Client: A lone arginine sits among the acidic residues of this site on the Lactobacillus YozE SAM-like domain-containing protein.

The target is: MSFYEWVNTLEPLNTPEGDLVEDIQRDSNFPVEIDSWVALSTYLPDDDLIQEPAKNLFDAYLEQTQHHTE

My starting nanobody is: DVQLVESGGGLVQPGGSLRLSCAASGFTFNDYYMGWFRQAPGKEREFIGAIRWSTGRTYYEVSEKGRFTISRDNSKNTLYLQMNSLRPEDTAVYYCAAKGLLYRRYDADYWGQGTLVTVSS

Predicted starting complex, target first:
């Protein structure tokens, strides 16, 4: 499951991360191939108000979709 | 038809305060961030801040912290910008905008005509 696909399964909460979720869901030009933090971070503006929630969101994506118990 | 109309601009002395208004018609703000931008002569338009209308959460450009406050009146479909401690470098045309996405700072669906703020001693 891609990051974009995963974000589209979420219900946006009333948090900065939820605002970003809703924005990505509404972004018809979002790069659907984004699959790393570096790619996401580069697409988004260099602004802590956006970058910090974005990091939290991408970390949650990795934990929920690519995390393995070994 | 969609309109955004700014008002409240004018001449103010350094250190003074001014409150700008942006009234909307032809759409509801609920699906938007409502934001303020400014453009000084010879410079590119710059983002000041925005409010996500549905939640009231505000976002500000770092350089504007503490001097400017964005607020809303949901019952009047009106956005406000309170500007305090004004400086000559705040002289610009101030624009209201309706935006679908916060992180595309200069992509707005609708723009107002602008209101001039002049800060001069």
């Amino acid at each position: 499951m891609s990051f974009y696909e995963w974000v589209n399964t979420l219900e946006p909460l009333n948090t900065p991360e939820g605002d970003l979720v809703e924005d990505i869901q509404r972004d018809s030009n979002f790069p659907v191939e984004i699959d790393s933090w570096v790619a996401l971070s580069t697409y988004l503006p260099d602004d802590d108000l956006i970058q910090e929630p974005a990091k939290n969101l991408f970390d949650a994506y990795l934990e929920q979709t690519q995390h393995h118990t070994e | 038809d969609v309109q955004l109309v700014e008002s409240g601009g004018g001449l103010v002395q350094p250190g003074g305060s001014l409150r700008l208004s942006c009234a909307a018609s032809g759409f509801t703000f609920n699906d938007y961030y409502m934001g303020w931008f400014r453009q000084a002569p010879g410079k590119e338009r710059e983002f000041i801040g925005a409010i996500r209308w549905s939640t009231g959460r505000t976002y500000y450009e770092v350089s504007e912290k503490g001097r400017f406050t964005i607020s809303r009146d949901n019952s009047k479909n009106t956005l406000y910008l309170q500007m305090n401690s004004l400086r000559p470098e705040d002289t610009a045309v101030y624009y209201c905008a309706a935006k679908g996405l916060l992180y595309r700072r200069y992509d707005a669906d609708y723009w107002g005509q602008g209101t001039l703020v002049t800060v001069s001693s």

Consultant: That is target R26, near D19, E22, D23 and D27, numbering each chain sequentially rather than by antibody convention. All structures and binding outcomes here are computed, not measured.

Client: Should I prioritize D31K, G100K and L101F in the binder? D31 has a backbone hydrogen bond with target R26, G100 grazes target D23 and R26, and L101 rests against both and D27.

Consultant: No particular reason; predicted binding is about unchanged, so the start stays. K31 and F101 keep the old contacts, and K100 adds a backbone bond to target R26.

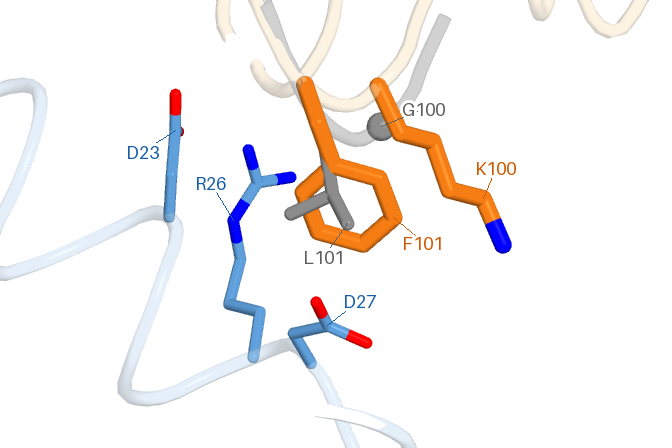
L101F and G100K, with old side chains gray, new ones orange, and target D23, R26 and D27 blue. These views use one predicted model apiece and draw its polar contacts as dashes; the text follows the consensus of the predictions, so the two can differ.

Client: Suppose G100K and L101F come with R105H instead, replacing a salt bridge to target D47. Is that an upgrade?

Consultant: Yes, a predicted upgrade, and this becomes the running best. K100 and F101 behave as before, while H105 lies against target P45. Histidine may suit that loop, but no mutation is isolated.

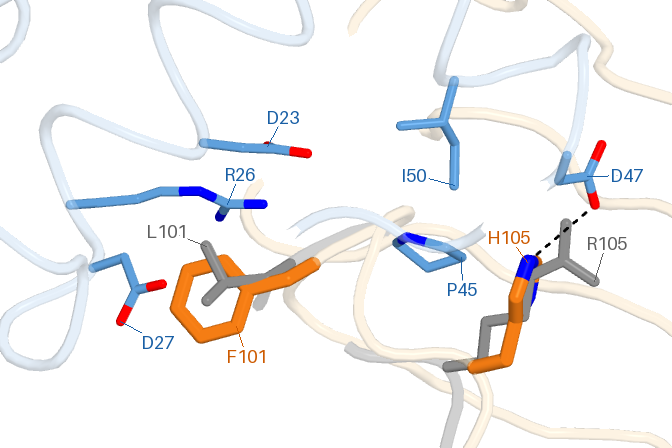
L101F and R105H with target D23, R26, D27, P45 and D47.

Client: Would D31R, T55G and F101L tighten or loosen the grip? D31 bonds to target R26, T55 brushes target N14 and D19, and F101 covers target D23, R26 and D27.

Consultant: Loosen it greatly, in the prediction. R31 keeps the backbone bond but brings positive charge near target R26, which L101 no longer touches. G55 has no lasting contact. Repulsion and reduced packing may both contribute.

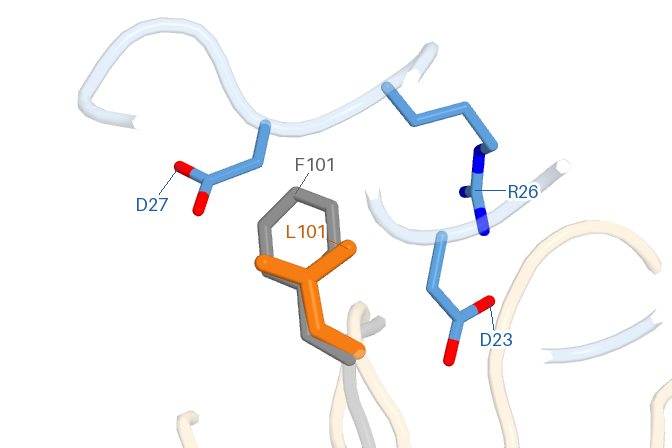
F101L with target D23, R26 and D27.

Client: Can T55S, F101L and L102F out-bind the running best? L102 touches target I50, with a backbone bond to target D23.

Consultant: No, they are predicted to fall short. S55 and L101 contact what their predecessors did. F102 reaches target L49 and I50 but loses the bond, perhaps because its bulk shifts the loop.

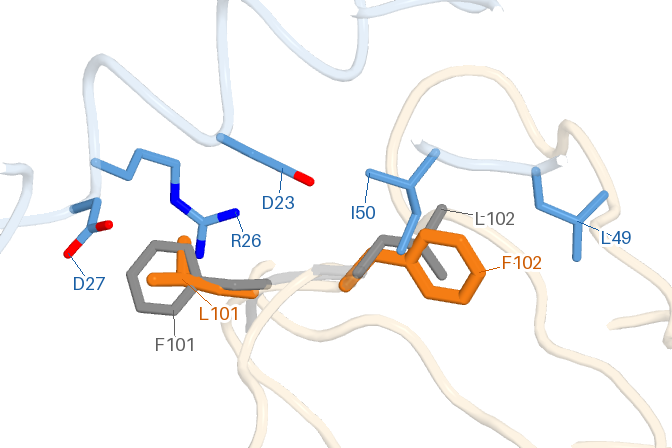
F101L and L102F with target D23, R26, D27, L49 and I50.

Client: Should I prioritize D31N, L102N and R104K? R104 forms a salt bridge with target D27 and a hydrogen bond with target Y43.

Consultant: No, expected binding falls. All three keep their polar contacts, but N102 leaves target I50. A polar amide is probably a poor partner for that hydrophobic side chain.

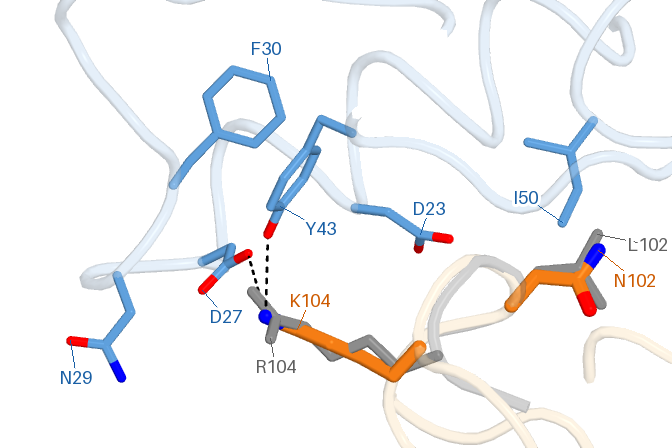
R104K and L102N with target D23, D27, Y43 and I50.

Client: Would Y33A, Y59V and L102I be an upgrade? Y33 hydrogen-bonds to target D23 and leans on it; Y59 bonds to target D19 and touches target L49.

Consultant: No, a large predicted downgrade. No reliable pose emerges, so new contacts are unknown. Removing two hydroxyls that bond to aspartates is a plausible cause.

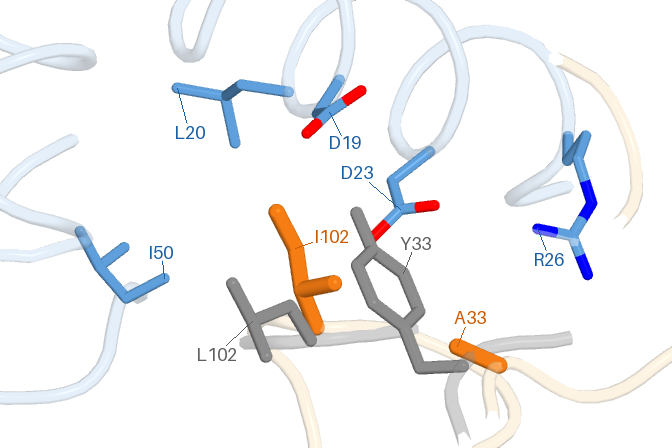
L102I and Y33A with target D19, D23, R26 and I50.

Client: Would D31K, G56S and K99I tighten or loosen the grip? Only D31 has a steady partner, target R26.

Consultant: Tighten it, as modelled, and all three carry forward. None of the new residues holds the target steadily, though binder T55 gains target N14 and binder Y103 gains target I24. The benefit may be indirect, through loop shape.

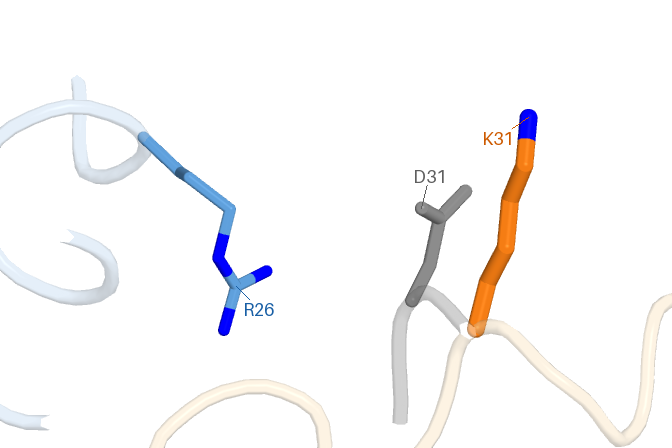
D31K with target R26.

Client: Can S54N, R57T and L102F out-bind this running best? S54 has no steady partner. R57 bonds to target N14, lies along T15 and P16, and salt-bridges D19. Binder L102 now touches target L49 too.

Consultant: No, the prediction is a tie, so they are dropped. N54 stays clear, F102 keeps leucine's contacts, and T57 only skims the target. The contacts don't explain why that loss is tolerated.

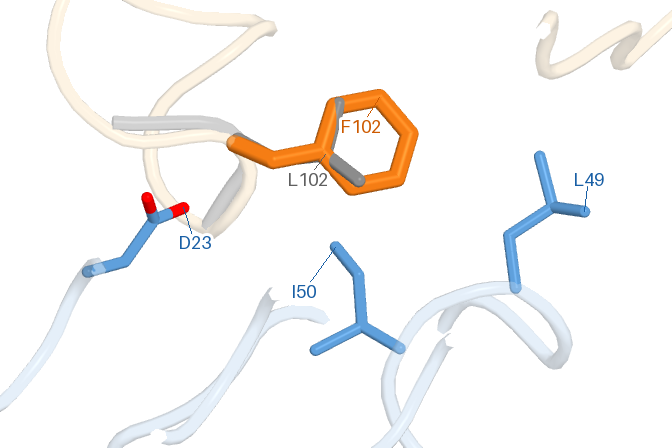
L102F with target D23, L49 and I50.

Client: Should I prioritize S54N, F101G and H105R? F101 still covers target D23, R26 and D27; the others currently lack steady contacts.

Consultant: No, predicted binding falls. N54 grazes target E22 and R105 regains the bridge to target D47, but G101 hardly reaches the helix, and binder K100 loses its backbone bond. Losing the ring may outweigh the bridge.

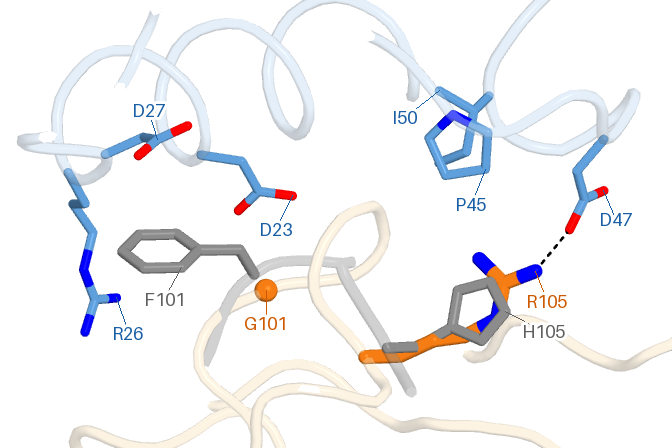
F101G and H105R with target D23, R26, D27 and D47.

Client: Suppose I swap in Y33H alone, at the tyrosine bonded to target D23. An upgrade?

Consultant: No, a computed downgrade. H33 keeps both bond and packing, but binder L102 loses target L49 and I50. The larger tyrosine may help position that neighboring loop.

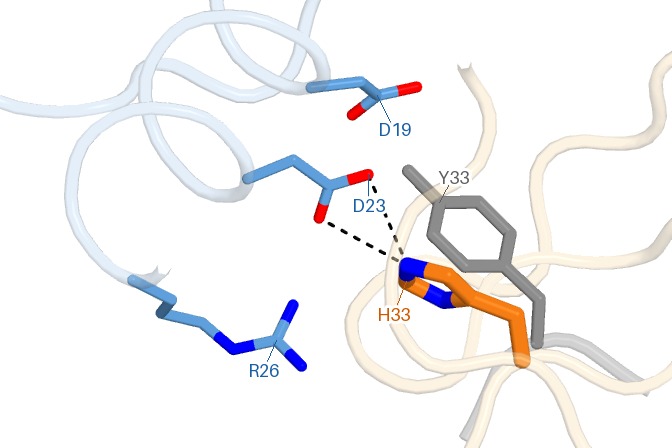
Y33H with target D19, D23 and R26.

Client: Would A108P tighten or loosen the grip? A108 makes no lasting target contact.

Consultant: It is predicted to tighten it, and joins the running best. P108 also stays off the target, while binder H105 now rests against target D47. Proline restricts the backbone and may steady CDR3, the third binding loop.

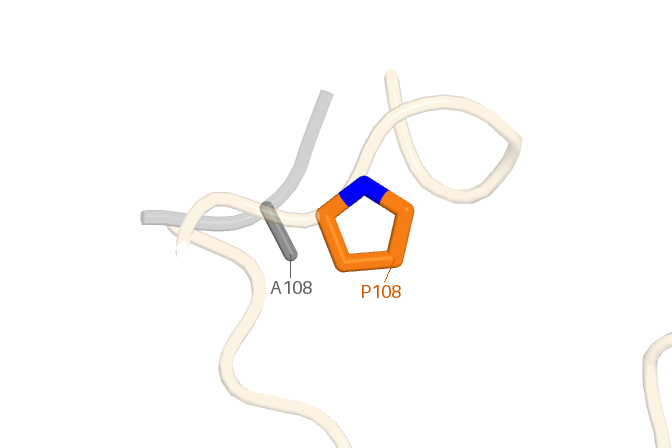
A108P, with no target residue close enough to draw.

Client: Can R57T alone beat that? R57 holds target N14, T15, P16 and D19.

Consultant: No, it falls short in the prediction. T57 merely brushes target D19, without the salt bridge or hydrogen bonds. Arginine's reach and charge seem useful, though the earlier tie suggests their value depends on the surrounding sequence.

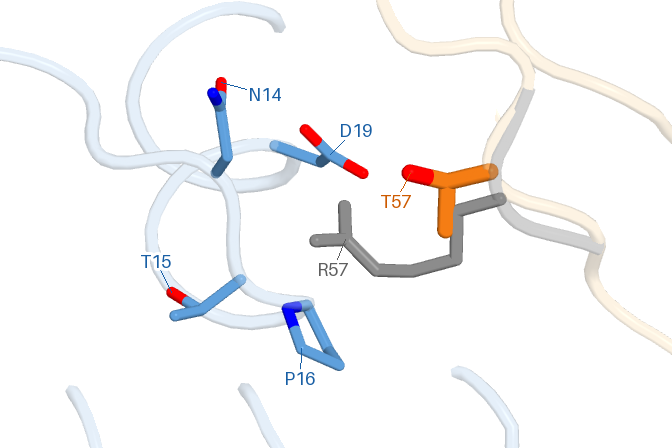
R57T with target N14, T15, P16 and D19.

Client: Should I prioritize R52Q, R57K and Y59N? R52 salt-bridges target D19, E22 and D23, and the other two also engage D19.

Consultant: No, expected binding falls sharply. Q52 manages a hydrogen bond to target E22, while K57 and N59 disengage. The acidic cluster probably needs more of those partners, though this trial cannot divide the blame.

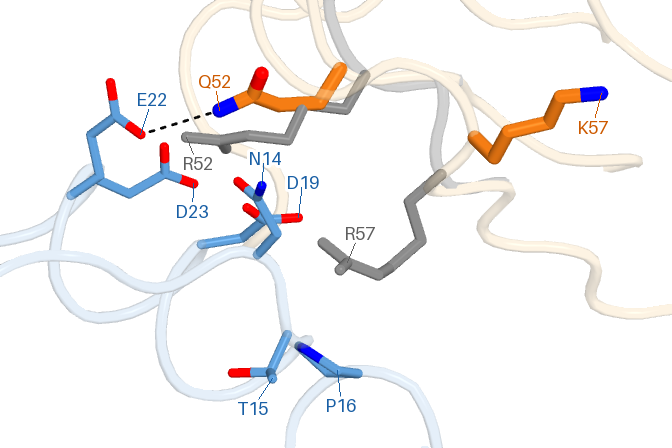
R57K and R52Q with target N14, D19, E22 and D23.

Client: Would K31E, Y33H and Y59K be an upgrade? K31 grazes target R26, and the tyrosines bond to target D23 and D19.

Consultant: No, a large modelled downgrade. E31 makes a backbone bond to target R26, and H33 bonds to target D23 and R26, but K59 loses target D19. Y33H is already unfavorable alone; losing the second tyrosine may compound it.

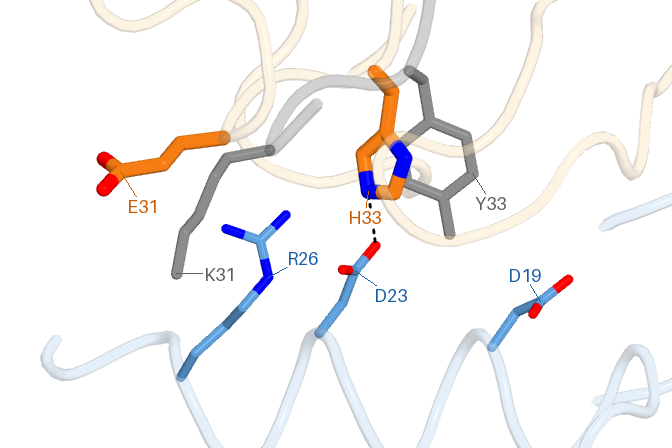
Y33H and K31E with target D19, D23 and R26.

Client: Would Y33F, R104Y and Y106L tighten or loosen the grip? Y33 bonds to target D23, R104 to target D27 and Y43, and Y106 to target D47.

Consultant: Loosen it greatly, by prediction. Of those bonds, only the one to target Y43 survives. Each mutation removes a hydroxyl or charge that paired with a carboxylate, a likely shared cause.

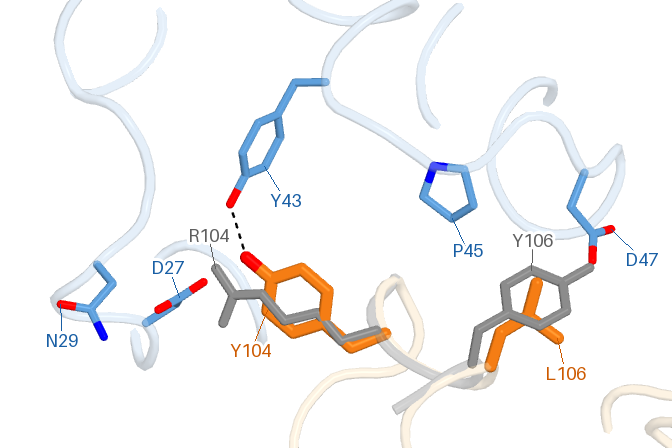
R104Y and Y106L with target D27, Y43 and D47.

Client: Can S54D out-bind the running best? S54 still has no steady partner.

Consultant: No, it is expected to tie, so serine stays. D54 finds no partner either. Binder Y33 loses target D23 without evident cost, which the contacts leave unexplained.

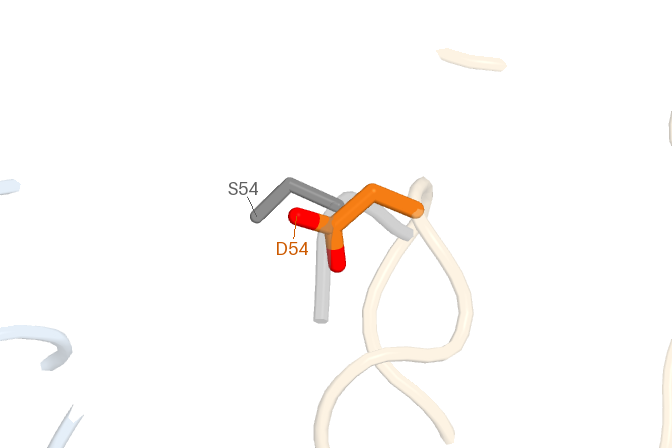
S54D, with no target residue close enough to draw.

Client: Which design comes out best overall?

Consultant: The one carrying D31K, G56S, K99I, G100K, L101F, R105H and A108P. It is predicted to bind far better than the start, with a confidently modelled interface.

Its sequence is: DVQLVESGGGLVQPGGSLRLSCAASGFTFNKYYMGWFRQAPGKEREFIGAIRWSTSRTYYEVSEKGRFTISRDNSKNTLYLQMNSLRPEDTAVYYCAAIKFLYRHYDPDYWGQGTLVTVSS

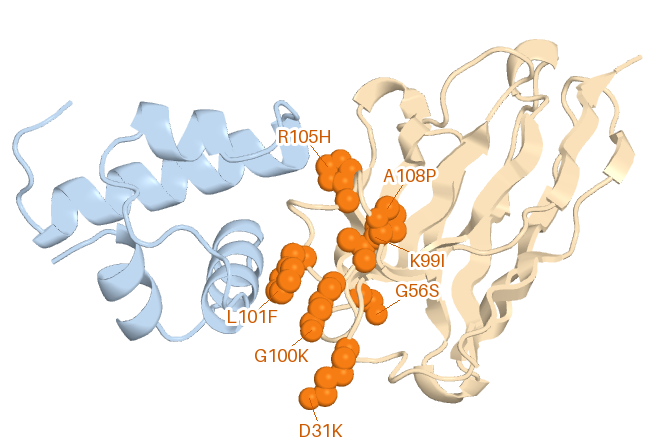
The final complex, with the target pale blue, the binder pale orange, and side chains that differ from the start as orange spheres.

Client: What does this target want from a binder?

Consultant: The predictions favor long cationic side chains and hydroxyls facing its acids: binder R52 and R57 around target D19, binder R104 at target D27, and binder Y33, Y59 and Y106 at target D23, D19 and D47, respectively.

They also favor hydrophobic packing from CDR3, with F101 across the target helix, L102 on target I50, and the unvaried Y103 among target L20, I24, F30 and L44. Off the interface, proline suits binder position 108.

They argue against histidine at binder position 33 and, less cleanly because the mutations come grouped, against shrinking 101, making 102 polar, or stripping several acid-binding side chains at once.